# Side-chain swaps in an antibody Fv against a bacterial nucleotidyltransferase domain-containing protein

Target, a bacterial nucleotidyltransferase domain-containing protein: MILKNLDPELINEIVQRLVNALKPEKIYLFGSHAYGQPNDDSDVDLLIVVEDTDIPNRKKADDGYHALSGLLLPAEIKVVKQAEFDKRSKWLNSIERVVSEKGKTLYVRYG

Starting Fv, with heavy (HC) and light (LC) chains each numbered sequentially: VH: QVQLVQSGAEVKKPGSSVKVSCKASGYTFKYFDINWVRQAPGQGLEWMGRVITYTLKTDYAEKFKKRVTITADKSTSTAYMELSSLRSEDTAVYYCARLNFLYQAFDYWGQGTLVTVSS VL: EIVLTQSPDFQSVTPKEKVTITCSANSAVEELYWYQQKPDQSPKLWVHGTSTLESGVPSRFSGSGSGTDFTLTINSLEAEDAATYYCHHGGDYPVTFGGGTKVEIK

Folding the sequences together gives this model.
């Protein structure tokens, strides 16, 4: 049995690594681990809200994946800029809305 | 098993400083932030600030910002809270607590350190 | 800043009767947390994620609520439940707590 419940040690390590690498505004857990029935093969789905910059979201996601190197957890990272998140979370059919309503907050930036 | 063990009770005079230690064991210290929360006699819980043990950066509640210094030593798995310019209203039990990002809650607390400020 | 208002401040309750503690936030919060504190002890995380009981918490406790209004219920009070209960919000800063609800056995 690989993963029925998320290990607090692993989640805290993931959050700390991502915060250090991306300096995000917010990190959400979503998907089966947040509001579903995870199994041993379920990815840990993370949506990371970052401040608005000209850096492409894909580049930030790559930096996130690099920061998690050596962890044996199947993780999926989606990066979105704050303005995109604010706009798209109001749409009826967006992942940003699902995350804003059902996602689990793992991290919020102070200050 | 997770433990946070704090230094012993202290009696201080107004205008002095106190430094409380919080030794962590049973988990990987750098993955969980250490927060400091105080409780005056008969009163509720008041957050003072935190140290991000992974980076050693700190965040302080506005009320304490000018007087509190929170630090951590990764090599000894110990966090410290220093409060300066003590007044009688700083008489309280001071707690360290571990933040668990998964729950967004303080899942383990130290036993508390009574600091009494009296003339 | 999130302000959490607990009610009542104090309850003296006959054994086996129901205890209801409320926590109201000045703006919506994602989840609410409850701590139990007995005299001369540190707080213990009691309920996380609004309704999930911590390991070892008796099933007579339940948490509920959403948005700005949350409740901790003890459906049949036992002697060991006499304590002060604090609510706490997650996912925003600065960190704040409710003022506490002291529960005593009548």
């Amino acid at each position: 049995m690989i993963l029925k419940n998320l290990d607090p040690e692993l989640i805290n390590e993931i959050v700390q690594r991502l915060v250090n690498a991306l300096k995000p505004e917010k990190i959400y857990l979503f998907g089966s681990h947040a509001y579903g029935q995870p199994n041993d093969d379920s990815d840990v789905d993370l949506l990371i809200v970052v401040e608005d910059t000209d850096i492409p979201n894909r580049k930030k996601a790559d930096d996130g994946y690099h920061a998690l190197s050596g962890l044996l957890l199947p993780a999926e990272i989606k990066v979105v800029k704050q303005a995109e998140f604010d706009k798209r979370s109001k749409w009826l059919n967006s992942i940003e809305r699902v995350v804003s309503e059902k996602g689990k907050t793992l991290y919020v930036r102070y200050g | 098993q997770v433990q946070l063990v704090q230094s012993g009770a202290e009696v201080k005079k107004p205008g002095s400083s106190v430094k409380v230690s919080c030794k962590a064991s049973g988990y990987t210290f750098k993955y969980f932030d250490i927060n400091w929360v105080r409780q005056a006699p008969g009163q509720g819980l008041e957050w003072m600030g935190r140290v991000i043990t992974y980076t050693l950066k700190t965040d302080y509640a506005e009320k304490f910002k000018k007087r509190v210094t929170i630090t951590a030593d990764k090599s000894t798995s110990t966090a410290y809270m220093e409060l300066s310019s003590l007044r009688s209203e700083d008489t309280a039990v001071y707690y360290c607590a571990r933040l668990n990002f998964l729950y967004q809650a303080f899942d383990y607390w130290g036993q508390g350190t009574l600091v009494t400020v009296s003339s | 800043e999130i302000v959490l208002t607990q009610s009542p401040d104090f309850q003296s309750v006959t054994p086996k009767e129901k205890v209801t503690i409320t926590c109201s936030a000045n703006s919506a919060v994602e989840e609410l947390y409850w701590y139990q504190q007995k005299p001369d002890q540190s707080p213990k995380l009691w309920v996380h994620g609004t309704s999930t009981l911590e390991s070892g918490v008796p099933s007579r406790f339940s948490g509920s609520g959403s948005g700005t209004d949350f409740t901790l219920t003890i459906n049949s009070l036992e002697a060991e439940d006499a304590a002060t209960y604090y609510c706490h919000h997650g996912g925003d800063y600065p960190v704040t707590f409710g003022g506490g609800t002291k529960v005593e056995i009548k």

Binding was never measured, and every structure and effect described here is a computational prediction.

1. The first step makes four swaps: HC Y31H and Y54L, and LC G91L and Y93I. HC Y31 contacts target N12, E13 and Q16, and HC Y54 lies against target Q16, R17 and N20. LC G91 grazes target T105 and V108, while LC Y93 rests on target Y110. The combination is expected to reduce affinity greatly, so the starting design remains the running best. No reliable binding mode emerges; losing three contacting tyrosines may remove too much packing surface.

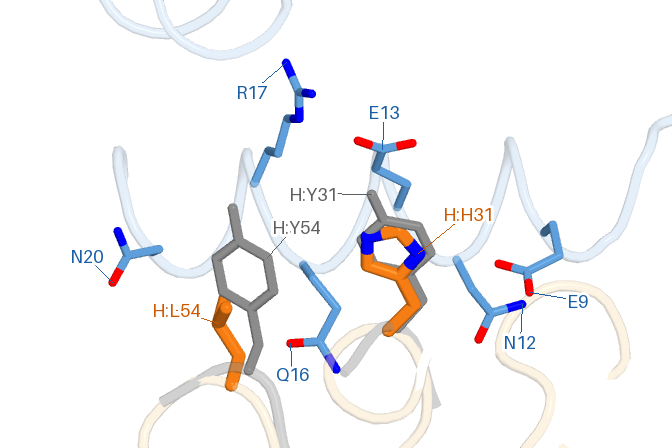
HC Y31H and Y54L (old side chains gray, new ones orange) are shown with target N12, E13, Q16, R17 and N20 (blue). Here and below, any dashes link polar atoms that lie close in one sampled model; the description keeps to bonds found in a majority of the models.

2. HC D33L, LC E31N and LC Y93F replace, respectively, a hydrogen-bond partner of target Q16, a salt-bridge partner of target K104 and the ring on target Y110. Predicted affinity is essentially unchanged, and the swaps are not kept. Both polar interactions disappear, but LC F93 spreads over target V108 to Y110, HC K30 and T53 bond to target Q16, and HC R50 bonds to the target V108 backbone. Gains and losses plausibly cancel.

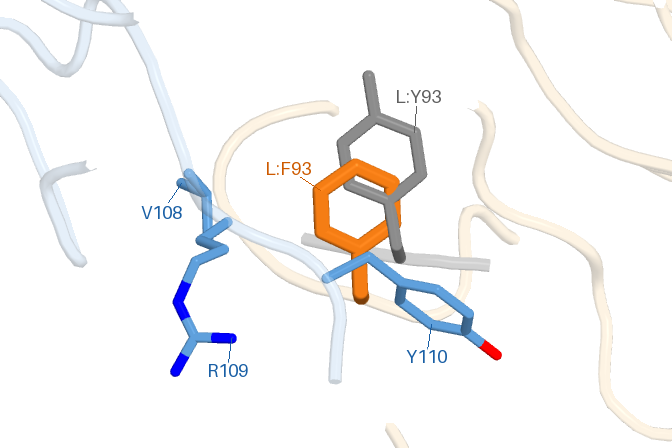
LC Y93F is shown with target V108, R109 and Y110.

3. This step combines HC Y31F and Q104F with LC E30K and Y93F. HC Y31 hydrogen-bonds to target E13, HC Q104 to the target L106 backbone and LC E30 to target T105, while LC Y93 meets target Y110. The set is expected to enhance affinity and becomes the running best. HC F31 lies along target E9, N12 and E13, and HC F104 covers target L106, Y107 and V108. LC K30 bonds to the backbone of target S100 and G103, and LC F93 stays on target Y110. Covering the hydrophobic strand and offering an amine to backbone carbonyls may both help, though neither effect is isolated.

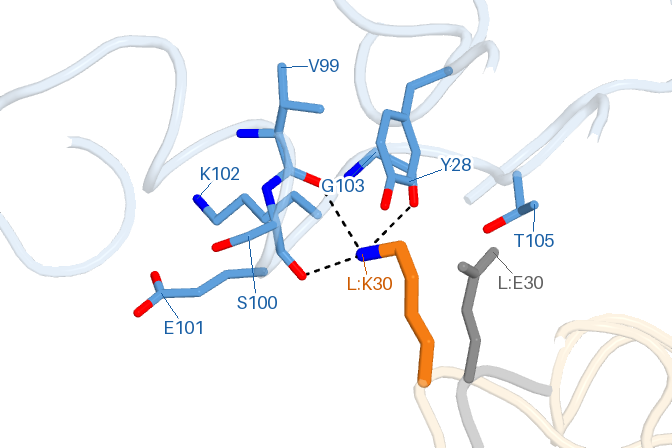
LC E30K is shown with target Y28, V99 to G103, and T105.

4. HC Y27L changes a residue that only brushes target E9, and HC N100R changes a hydrogen-bond partner of target N12. A large reduction in affinity is expected, and both are dropped. The Fv can no longer be placed with confidence. Arginine may be too long for the space that asparagine occupies beside the target helix.

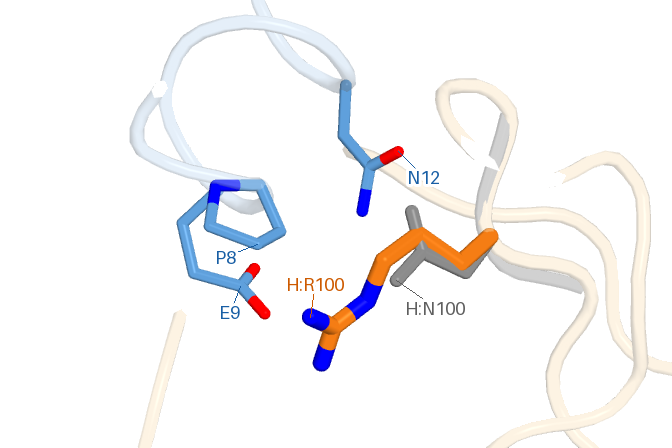
HC N100R is shown with target P8, E9 and N12.

5. HC F101Y and LC F93Y each add a hydroxyl. HC F101 sits between the target helix (N12, V15, Q16) and strand (L106, Y107), and LC F93 touches target Y110. Affinity is expected to stay about level, leaving the running best in place. HC Y101 reproduces the phenylalanine's contacts, and LC Y93 also reaches target V108. Neither hydroxyl finds a hydrogen-bond partner on the target, suggesting that the rings do the work.

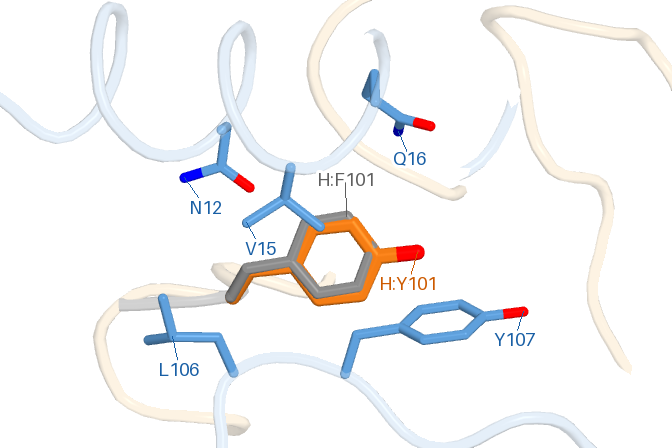
HC F101Y is shown with target N12, V15, Q16, L106 and Y107.

6. HC F32L is paired with HC N100R. The old phenylalanine lies against target P8, E9 and N12, and the old asparagine bonds to that same N12. The pair is expected to reduce affinity sharply and is discarded. There is no dependable model of the complex. HC N100R, shared with step 4, is a likely cause, although it is never tested alone.

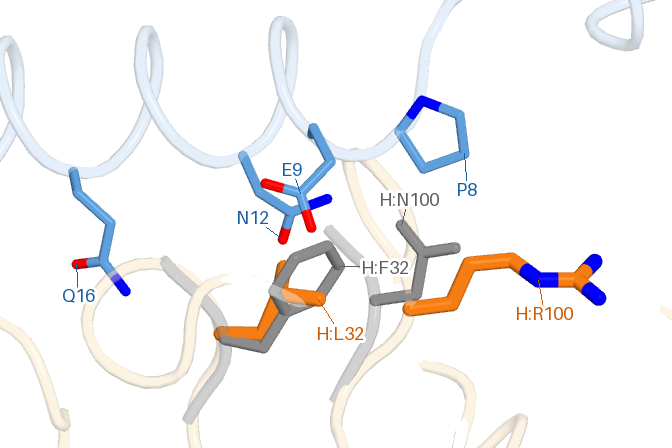
HC F32L and N100R, overlaid on the running best's pose, are shown with target P8, E9, N12 and Q16.

7. The swaps are HC T28R, N100L and F104K. HC T28 hydrogen-bonds to target E9 and HC N100 to target N12, while HC F104 covers target L106 to V108. Expected affinity falls steeply, and the running best stands. HC R28 forms a salt bridge with target E13, as does HC R98 with target E9. However, HC L100 merely touches target P8, and HC K104 hardly reaches the strand. The new ion pairs apparently cannot repay the lost hydrogen bonds and hydrophobic cover.

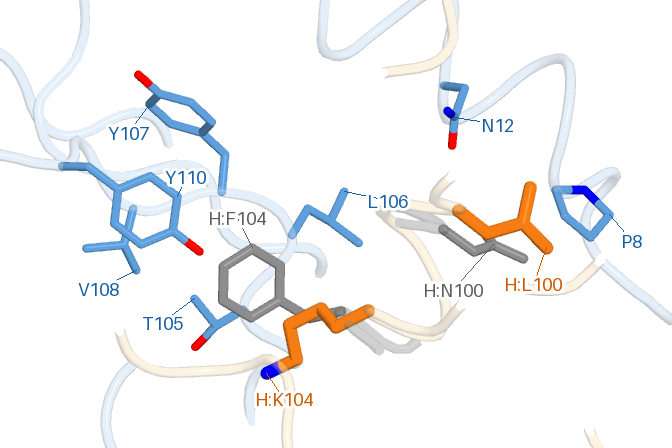
HC F104K and N100L are shown with target P8, N12 and T105 to V108.

8. HC K30N, F31R, Y54T and D59M are made together. HC K30 grazes target Q16, HC F31 and Y54 line the target helix from E9 to N20, and HC D59 touches target Y110. These swaps are expected to reduce affinity greatly and are set aside. HC R31 forms salt bridges with target E9 and E13, HC T54 reaches only target Q16, and contacts at the other two positions change little. HC T28 also loses its bonds to target E9. Charge pairing seems a poor substitute for rings lying along this helix.

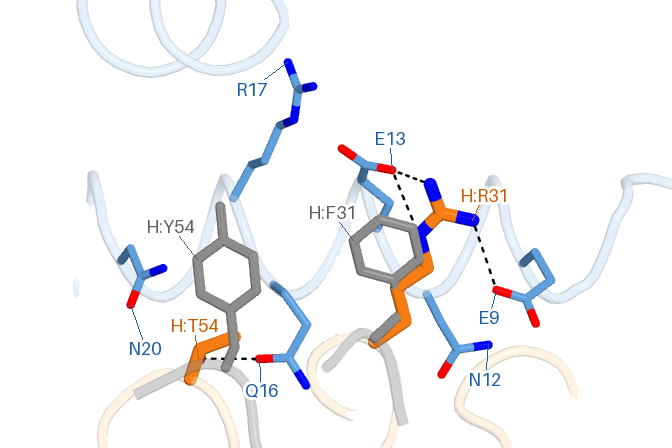
HC F31R and Y54T are shown with target E9, N12, E13, Q16, R17 and N20.

9. This step introduces HC Y27E, Y54F and F101V with LC T52S. HC Y27 and LC T52 lightly touch target E9 and M1, respectively; HC Y54 lies on the helix, and HC F101 spans helix and strand. Much lower affinity is predicted, so nothing carries forward. HC F54 preserves its packing, while HC E27 and LC S52 make no lasting contact. HC V101 meets target I11 and N12 but no longer the strand, probably because valine is too short to span the gap.

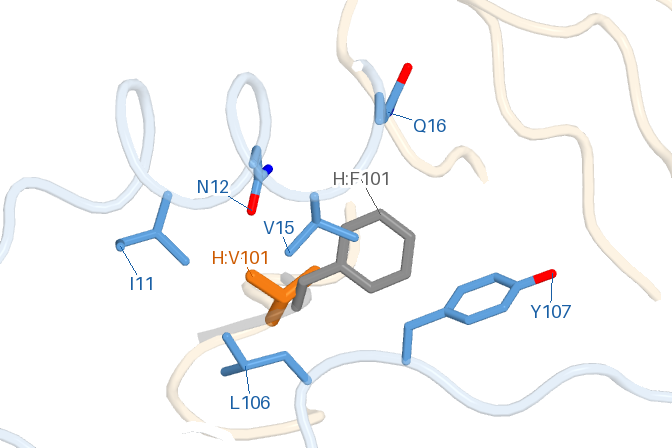
HC F101V is shown with target I11, N12, V15, Q16, L106 and Y107.

10. Next come HC F32I, Y54F, D59M and L102R. HC F32 and Y54 contact the target helix, HC D59 meets target Y110, and HC L102 nestles among target L3, L6, P8 and I11. The variant is expected to reduce affinity by a wide margin and is not retained. Its placement is too uncertain to assign contacts. Putting arginine into a nonpolar patch is a plausible cause, as is removing the HC F32 ring.

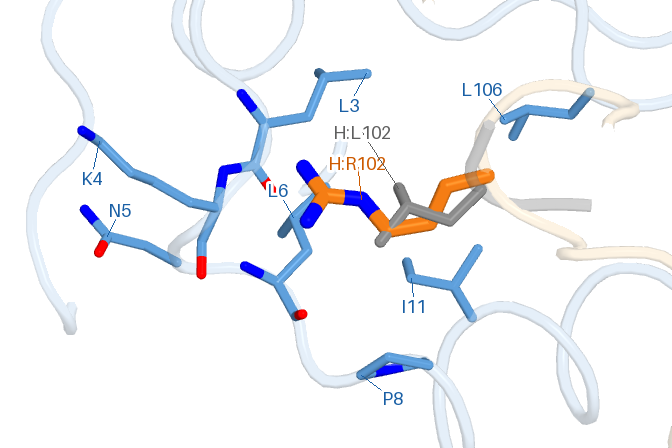
HC L102R, overlaid on the running best's pose, is shown with target L3, L6, P8, I11 and L106.

11. HC F32I and F104Y are combined with LC G49D. HC F32 rests on target P8, E9 and N12, HC F104 covers target L106 to V108, and LC G49 skims target K104. Predicted affinity drops far below that of the running best, which is kept. No trustworthy pose is available to explain why. Every variant lacking the HC F32 ring has fared badly, but the added hydroxyl or carboxylate could also be costly to bury.

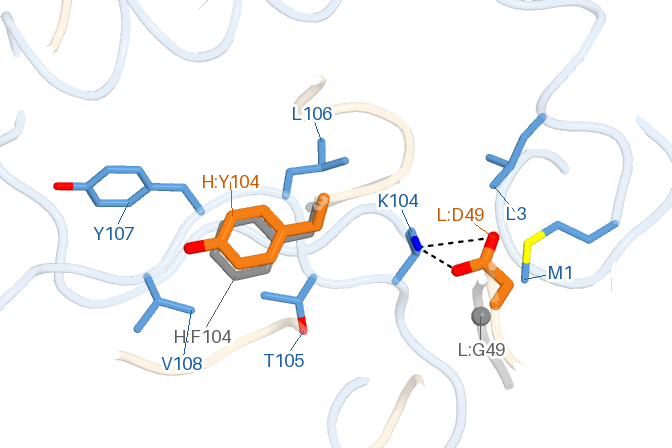
HC F104Y and LC G49D are shown with target M1, L3 and K104 to V108.

12. LC G90N and V95P alter two CDR-L3 residues that have no stable contact with the target. Together they are expected to enhance affinity, giving a new running best. LC N90 hydrogen-bonds to target Y110, and LC P95 presses against it. Nearby, LC E31 gains a bond to the target T105 backbone, while bonds to the target S100 and K104 backbones are lost. The benefit probably comes from enclosing target Y110 more fully, perhaps helped by proline stiffening the binder loop.

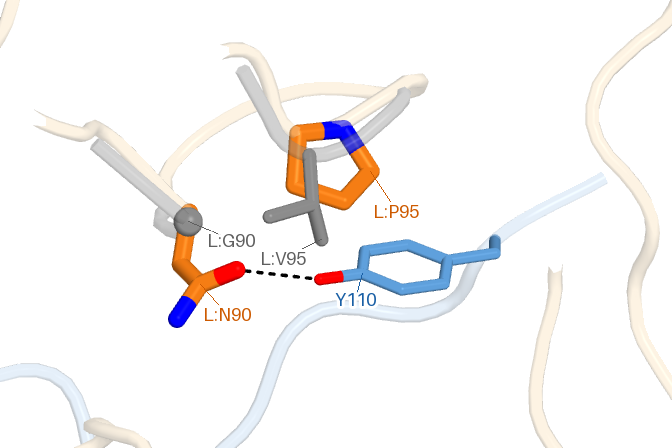
LC G90N and V95P are shown with target Y110.

13. HC T53I and F101H accompany LC D92E. HC T53 and LC D92 make only glancing contact with target Q16 and Y110, respectively, whereas HC F101 fills the space between helix and strand. Enhanced affinity is expected, and all three join the running best. HC H101 still lies against target N12, V15 and Y107, and adds hydrogen bonds to target Q16 and the L106 backbone. HC I53 has no steady contact, LC E92 remains peripheral, and HC R50 gains a bond to the target V108 backbone. Histidine may contribute by offering a flat ring with polar atoms, though the step does not isolate it.

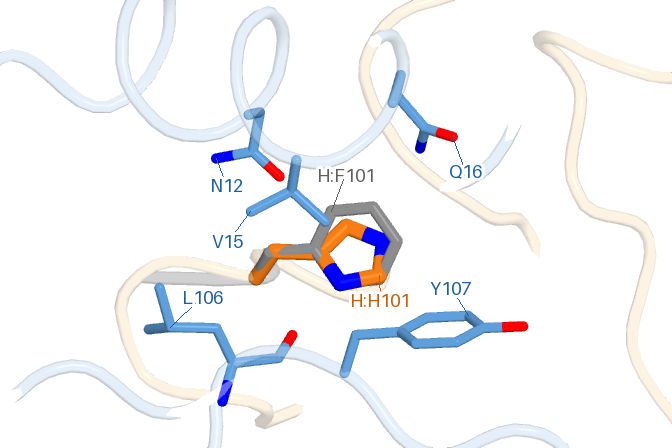
HC F101H is shown with target N12, V15, Q16, L106 and Y107.

14. The swaps are HC T55I, HC D59E and LC F93G. HC T55 touches target N20, and the other two residues touch target Y110. Little change in affinity is expected, and the running best stays. HC I55 retains its contact, and the longer HC E59 bonds to the backbone of target Y110 and G111. LC G93 nearly loses contact with target Y110, which LC P94 now meets. These additions may offset the missing ring.

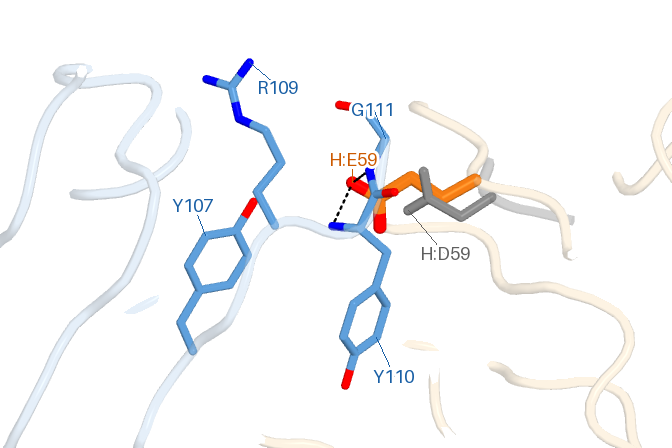
HC D59E is shown with target Y107, R109, Y110 and G111.

15. HC R50I and D59E replace two residues that lie against target Y110; the arginine also bonds to the target V108 backbone. The pair is expected to leave affinity much the same and is not adopted. Both new side chains still meet target Y110, and HC E59 extends to target G111. The arginine's bond is lost, as are those from HC H101 to target Q16 and from the LC N90 backbone to target Y110. The contacts do not clearly explain why this costs so little.

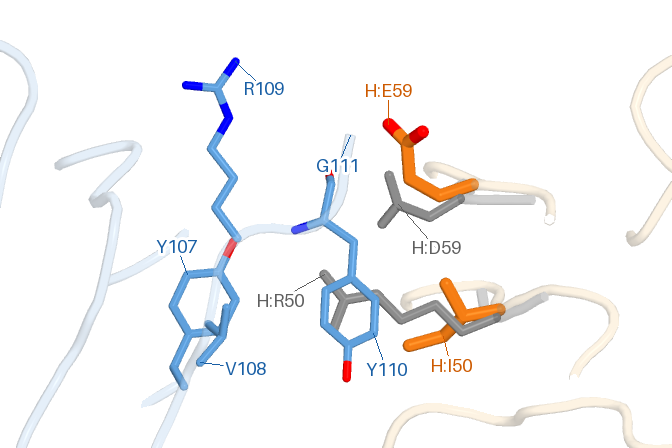
HC R50I and D59E are shown with target Y107 to G111.

The best design overall is that of step 13, whose predicted affinity is far above that of the start and whose interface is modelled with confidence. It carries HC Y31F, T53I, F101H and Q104F, with LC E30K, G90N, D92E, Y93F and V95P.

Final Fv: VH: QVQLVQSGAEVKKPGSSVKVSCKASGYTFKFFDINWVRQAPGQGLEWMGRVIIYTLKTDYAEKFKKRVTITADKSTSTAYMELSSLRSEDTAVYYCARLNHLYFAFDYWGQGTLVTVSS VL: EIVLTQSPDFQSVTPKEKVTITCSANSAVKELYWYQQKPDQSPKLWVHGTSTLESGVPSRFSGSGSGTDFTLTINSLEAEDAATYYCHHNGEFPPTFGGGTKVEIK

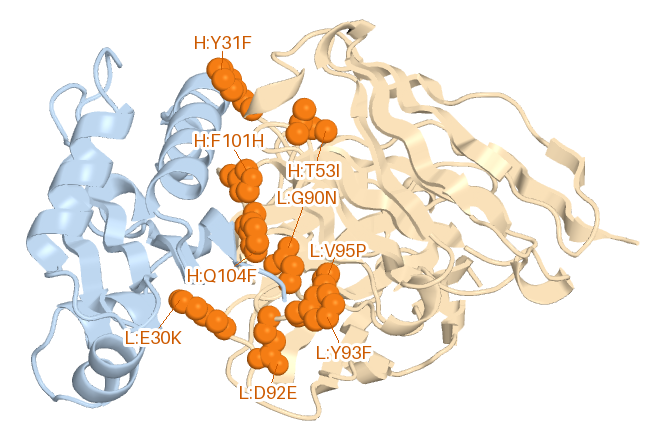
The whole final complex is shown with the target in pale blue, the binder in pale orange and side chains that differ from the start as orange spheres.

Along the target helix from P8 to N20, the predictions favor aromatic rings at HC 31, 32 and 54, with small hydrogen-bonding side chains at HC 28 and 100 facing target E9 and N12. Between helix and strand they favor a ring at HC 101: phenylalanine and tyrosine appear comparable, and histidine adds hydrogen bonds. Leucine at HC 102 suits the nonpolar patch around target L6 and I11, and phenylalanine at HC 104 suits target L106 to V108. They also favor lysine at LC 30 beside target backbone carbonyls, and asparagine at LC 90 with proline at LC 95 around target Y110. HC 33, 50, 55 and 59 and LC 31 and 93 appear more tolerant.

The changes to avoid, inferred from steps with several swaps each, are stripping rings from the helix face, shrinking HC 101 to valine, and placing long, positively charged side chains at HC 100, 102 or 104. In the predictions, extra salt bridges to target E9 and E13 do not make up for lost packing and hydrogen bonds.